How does a binder cover a patch of greasy side chains when charged groups and exposed backbone lie all around it? That is the problem posed by this site on a MoaD/ThiS family protein from Chloroflexota. Burying nonpolar surface is favorable, but any polar group buried along with it gives up water and needs a new partner.

The target sequence is: MKIEVNLVAAYKLIAQKGRLTLELPEKSSVHDVIKAVVKTAPALKSHWLEKDGSPSQQLHPFLNGDDVSTLSEGLNTCLETGDSLEFIPPLSGG

The starting binder, a nanobody numbered sequentially along its chain, is: DVQLVESGGGLVQPGGSLRLSCAASGDTSRIVLYGWYRQAPGKQRELVATIEKGGTTAYADSVKGRFTISRDNAKNTVYLQMNSLRPEDTAVYYCNAYSISDSGRLYEYWGQGTLVTVSS

Structure prediction before any mutation:
Amino acid sequence: MKIEVNLVAAYKLIAQKGRLTLELPEKSSVHDVIKAVVKTAPALKSHWLEKDGSPSQQLHPFLNGDDVSTLSEGLNTCLETGDSLEFIPPLSGG
Amino acid sequence: DVQLVESGGGLVQPGGSLRLSCAASGDTSRIVLYGWYRQAPGKQRELVATIEKGGTTAYADSVKGRFTISRDNAKNTVYLQMNSLRPEDTAVYYCNAYSISDSGRLYEYWGQGTLVTVSS
Repeated sequence: MKIEVNLVAAYKLIAQKGRLTLELPEKSSVHDVIKAVVKTAPALKSHWLEKDGSPSQQLHPFLNGDDVSTLSEGLNTCLETGDSLEFIPPLSGG
Repeated sequence: DVQLVESGGGLVQPGGSLRLSCAASGDTSRIVLYGWYRQAPGKQRELVATIEKGGTTAYADSVKGRFTISRDNAKNTVYLQMNSLRPEDTAVYYCNAYSISDSGRLYEYWGQGTLVTVSS
């Protein structure tokens, strides 16, 4: 299945590209997309993953415009062909 | 709803400076991220600089040390100070913003752009 990924702001600059189309197995999750993007753009690894390989709690993906943290399955939410994910840097003050 | 209006573009010689402004109006209290983008003729639009609600900035490598993004919260205005301008900085410059609603819904807004021409 094909998933659109949009990297916003600092993530776009770190990855040196803003839009990715990923080919993933059926029933892949948001978590699977995070791993696939890091594989394609390794410079994002230290920003998106903890040392144990788990996604950073400061990572805020939006699935079709909705904050994934508001979905019942969170990062385990399964995706469908044509879904779009947007990744925006943390919003906390500096 | 949010509207963004850019100003400050014009013709400048290489080595010169310009300051772009982006005035935001409407429901600006939910804006979490502003950005400046540019598009040169025949090229794809590229990110130039961003500023987060908390003040953290990021810059494209091509403009680091020459451009500064800043904001004035009282005026709901974002600025791009462009110094040491080069012919390759010639582009239409666009203001961009993201907002997040109370329900976690992401919205994106664009201005209409302002032209910057750097030529000798």

Everything said here about structures and binding comes from computational prediction, with nothing measured.

At the outset, the binder's CDR3 lies across the target's strand residues V8, F62, E86 and I88 and hydrogen-bonds to the loop from N64 to D67. CDR1, CDR2 and the framework meet the target's A9, A10, K12, L13 and L91. Each trial makes one or more substitutions in the parent, meaning the best design so far.

The bottom line on the first trial, A58H, is poorer predicted binding. In the parent, this CDR2 alanine rests against the target's helical A10. With histidine, no reliable placement of the binder emerges, so it is unclear what the larger ring disturbs.

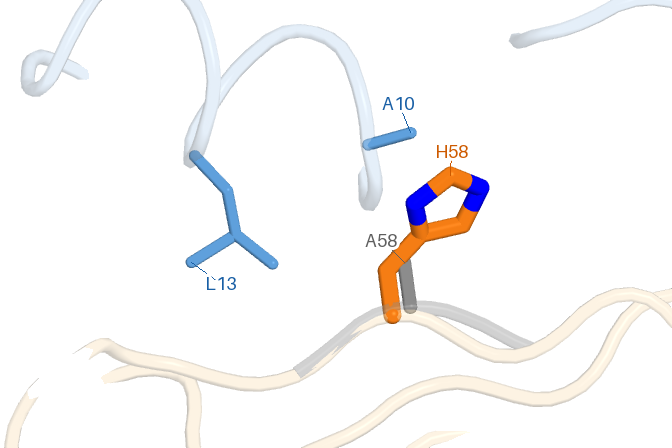
A58H near target A10 and L13, with the old side chain in gray, the new one in orange and the target's residues in blue. Dashes in these pictures mark polar contacts in a single prediction; the text counts only contacts that most of the models share.

The call for G54E/Y98K is that predicted binding is sharply down. G54 in CDR2 only grazes the target's tail, S92 to G94, while Y98 in CDR3 covers the target's V8. The variant has no dependable binding mode. Either new charge could be responsible, and this trial cannot separate them.

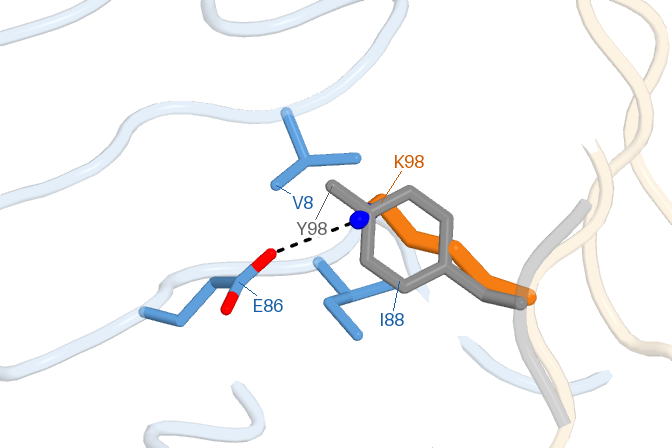
Y98K with target V8, E86 and I88.

The L33Q variant is predicted to bind much less avidly than the parent. L33 in CDR1 leans on the target's A9, and with glutamine the modelled complex becomes uncertain. A longer side chain with a polar tip may be hard to accommodate here.

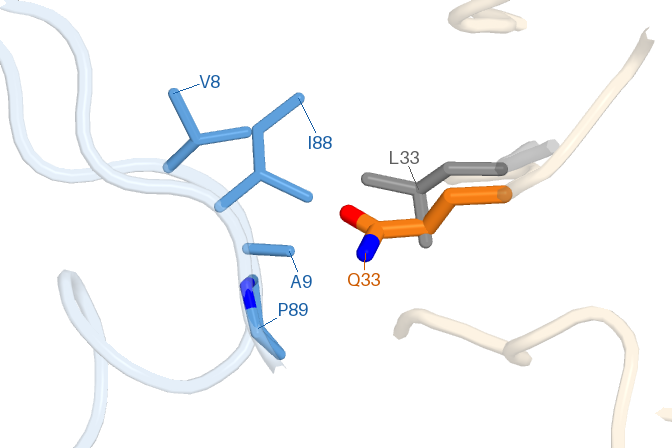
L33Q with target V8, A9, I88 and P89.

The predicted affinity of I100V/L106N comes out far behind the parent's. Both CDR3 residues originally touch the target's F62. L106 also meets G65, E86 and I88, and forms a backbone-to-backbone hydrogen bond with G65. The variant cannot be placed reliably. Asparagine is the bigger chemical change, but the loss belongs to the pair.

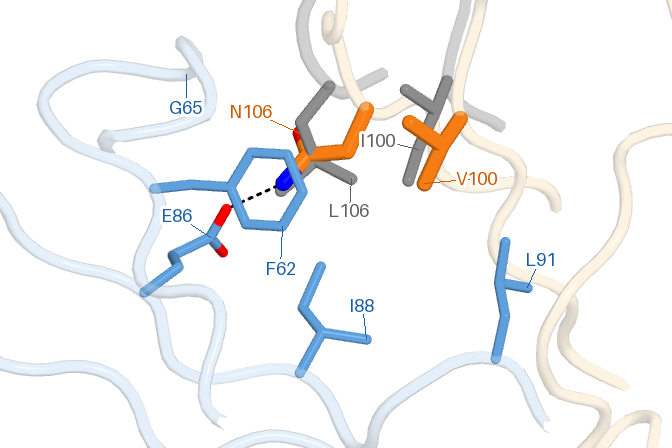
L106N and I100V with target F62, G65, E86, I88 and L91.

For L106D, the bottom line is much poorer predicted binding, with no trustworthy complex. Aspartate would remove leucine's nonpolar cover from the target's F62 and I88 and set a negative charge beside E86. Both effects plausibly count against it.

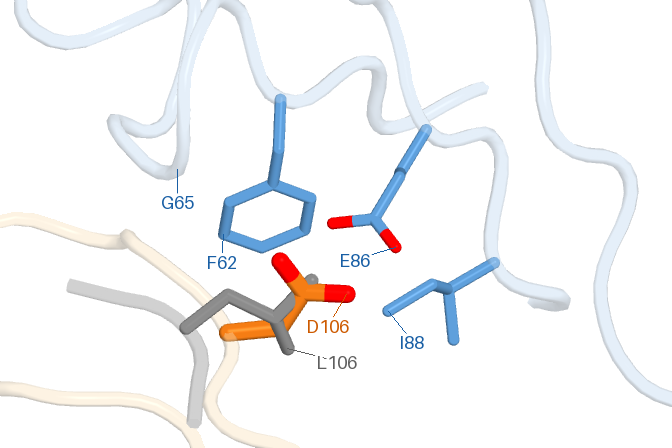
L106D, laid onto the earlier design's pose, with target F62, G65, E86 and I88.

Here is the call for Y98R: predicted binding is down. Arginine might in principle pair with the target's E86, but no convincing arrangement appears. A flexible, charged chain is probably a poor replacement for the ring lying over V8.

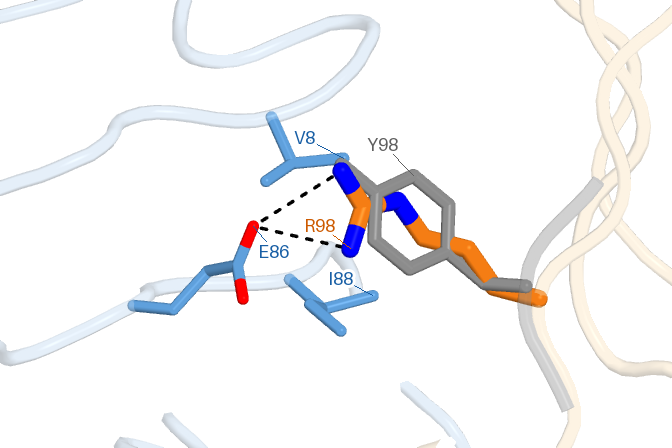
Y98R with target V8, E86 and I88.

The E52Y variant is expected to bind far less avidly than the parent. E52 in CDR2 just brushes the target's P89 and P90. Aromatic rings often sit well on proline, yet this variant's position on the target is unresolved. Crowding is possible, though the contacts do not settle the cause.

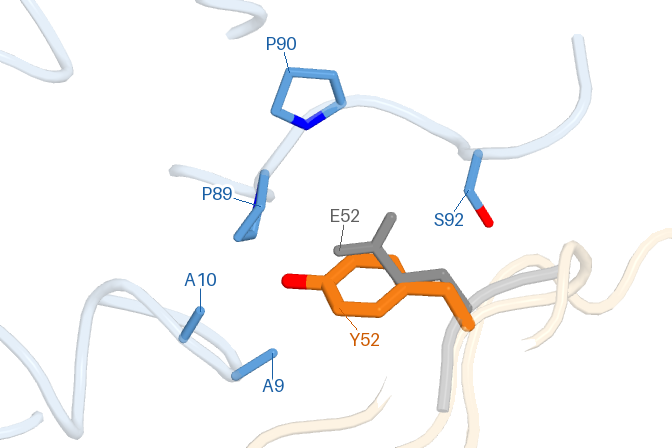
E52Y with target A9, A10, P89, P90 and S92.

Set against the parent, T50L comes out far behind in computed affinity. T50 in CDR2 sits against the target's A9, and leucine yields no credible complex. The swap adds bulk and removes a hydroxyl, and either could matter in close quarters.

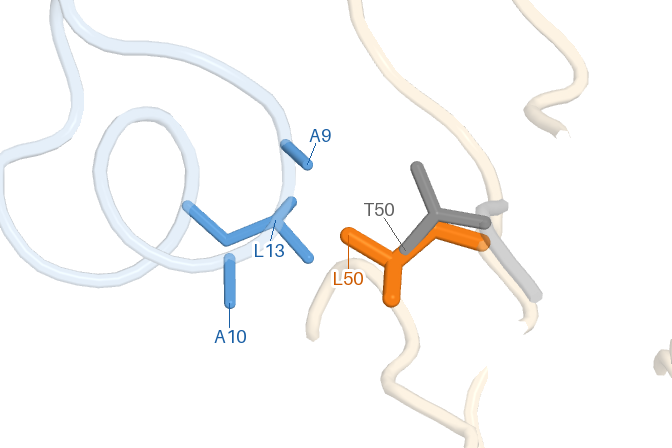
T50L with target A9, A10 and L13.

The bottom line on I100V alone is improved predicted binding. Valine keeps isoleucine's contact with the target's F62 and adds one with L91, while the binder's E52 settles against P89. Removing a single carbon may let the surfaces fit more closely. The result also points to L106N as the likely liability in the earlier pair. The I100V design becomes the parent.

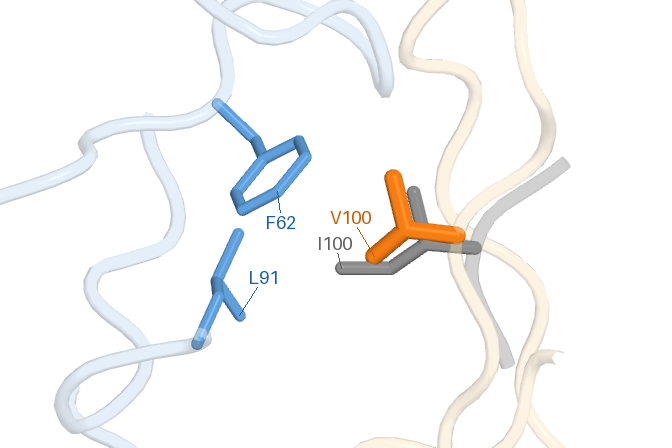
I100V with target F62 and L91.

The call for T50V is that modelled binding is down. Valine touches the target's A9 as threonine does, but the binder's E52 leaves P89 and its A58 leaves A10. The binder's L47 gains contact with K12, while its E108 moves near the target's like-charged E86. Since valine nearly matches threonine in shape, the hydroxyl seems to help seat the binder, which would also fit the leucine result.

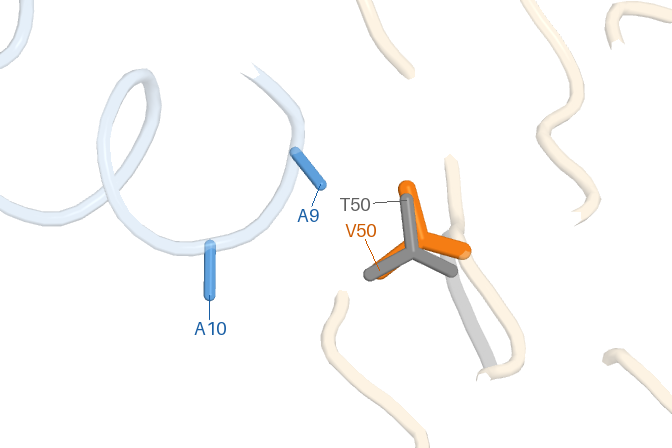
T50V with target A9 and A10.

The Y98A variant is expected to bind much less avidly than the parent. Y98 now spans the target's V8 and I88, which a methyl group cannot do, and the predicted complex loses definition. Together with the arginine result, this suggests that the broad ring is what the position needs.

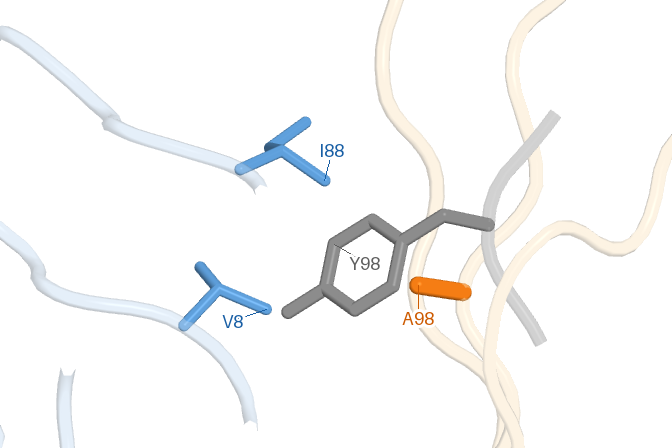
Y98A with target V8 and I88.

The predicted affinity of L106Q comes out far behind the parent's, again without a dependable binding mode. Glutamine is neutral, so repulsion from the target's E86 cannot be the whole story at this position. The common thread with aspartate and asparagine appears to be a polar group where leucine meets F62 and I88.

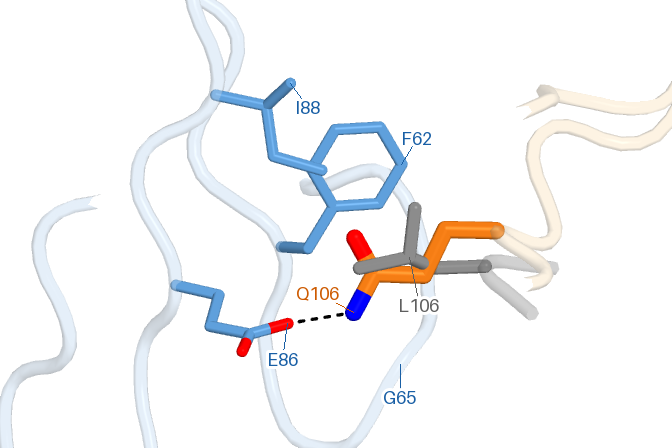
L106Q with target F62, G65, E86 and I88.

For L33N, the bottom line is improved predicted binding. Asparagine only skims the target's A9 and I88, giving up leucine's firmer contact with A9. Elsewhere, the binder's Y37 gains a hydrogen bond to the target's K12, its L47 meets K12 and its T50 reaches A10. The binder's L106 loses its packing against G65 and I88 but keeps the backbone hydrogen bond. A compact residue may let the binder shift toward the helix in a way the longer glutamine does not. L33N joins I100V in the parent.

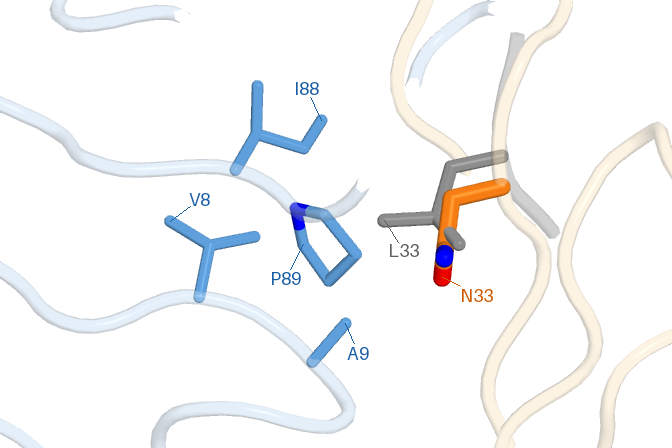
L33N with target V8, A9, I88 and P89.

Here is the call for G104L: predicted binding is flat. This CDR3 position keeps its backbone hydrogen bond with the target's D67, and leucine adds side-chain contact with D67 and T70. Meanwhile the binder's E52 slips off P89, perhaps cancelling the gain. The parent stays as it is.

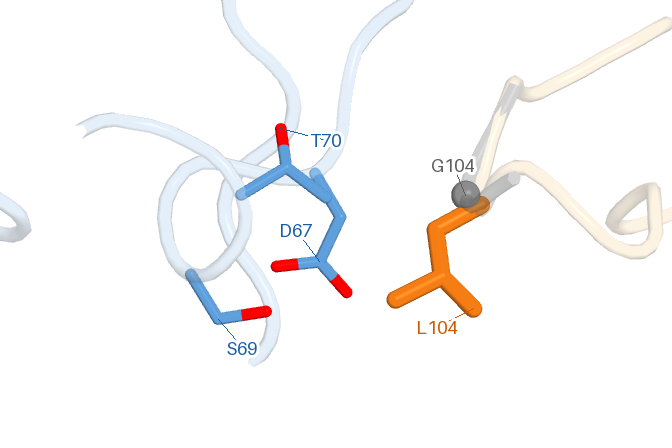
G104L with target D67, S69 and T70.

The A58H/G104L variant is predicted to bind more avidly than the parent. Histidine rests on the target's A10 as alanine did, and leucine again lies against D67 and T70 with the backbone bond intact. This time the binder's E52 stays on P89. Because G104L alone was neutral, histidine appears to tip the balance, although it was unfavorable in the starting design. Whether it needs L104, the earlier substitutions or both is untested. Both substitutions are carried forward.

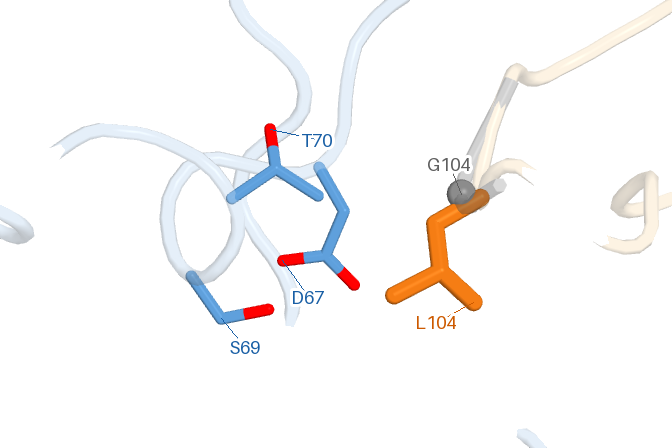
G104L with target D67, S69 and T70.

Against this parent, the computed affinity of N33Y comes out far behind. Where asparagine hardly reaches the target's A9, tyrosine presses on A9 and P89 and hydrogen-bonds to the backbone of P89 and P90. The binder's L106 regains I88, while its Y98 loses it. These added contacts do not explain the drop. One possibility is that tyrosine, like glutamine, reaches too far for the binder to seat well.

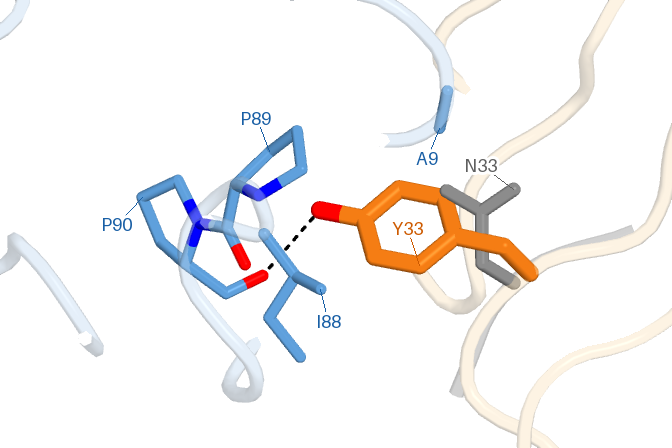
N33Y with target A9, I88, P89 and P90.

The best design overall carries L33N/A58H/I100V/G104L. It is predicted to bind far better than the starting nanobody, and its interface is modelled with confidence.

Its sequence is: DVQLVESGGGLVQPGGSLRLSCAASGDTSRIVNYGWYRQAPGKQRELVATIEKGGTTHYADSVKGRFTISRDNAKNTVYLQMNSLRPEDTAVYYCNAYSVSDSLRLYEYWGQGTLVTVSS

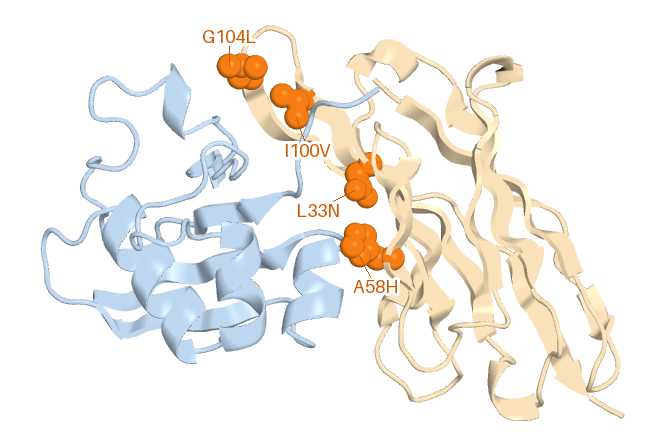
The whole final complex, with the target in pale blue, the binder in pale orange and the side chains that differ from the start as orange spheres.

For this target, the predictions favor a nonpolar core in the binder's CDR3: the Y98 ring over V8 and I88, a compact V100 between F62 and L91, and L106 against F62 and E86. Beside that core, the backbones of binder positions 104 and 106 hydrogen-bond to the target's D67 and G65. The binder's R105, which was never varied, bonds to the backbone of N64 and forms a salt bridge with D66.

Around the target's A9 and helix, the predictions favor small polar residues at binder positions 33 and 50, namely asparagine and threonine, with framework Y37 and L47 engaging K12. They favor keeping the binder's E52 beside P89, and support H58 on A10 only in the combination where it appears with L104. They disfavor polar or charged residues at 106, loss of the ring at 98, longer side chains at 33, purely nonpolar replacements at 50 and tyrosine at 52.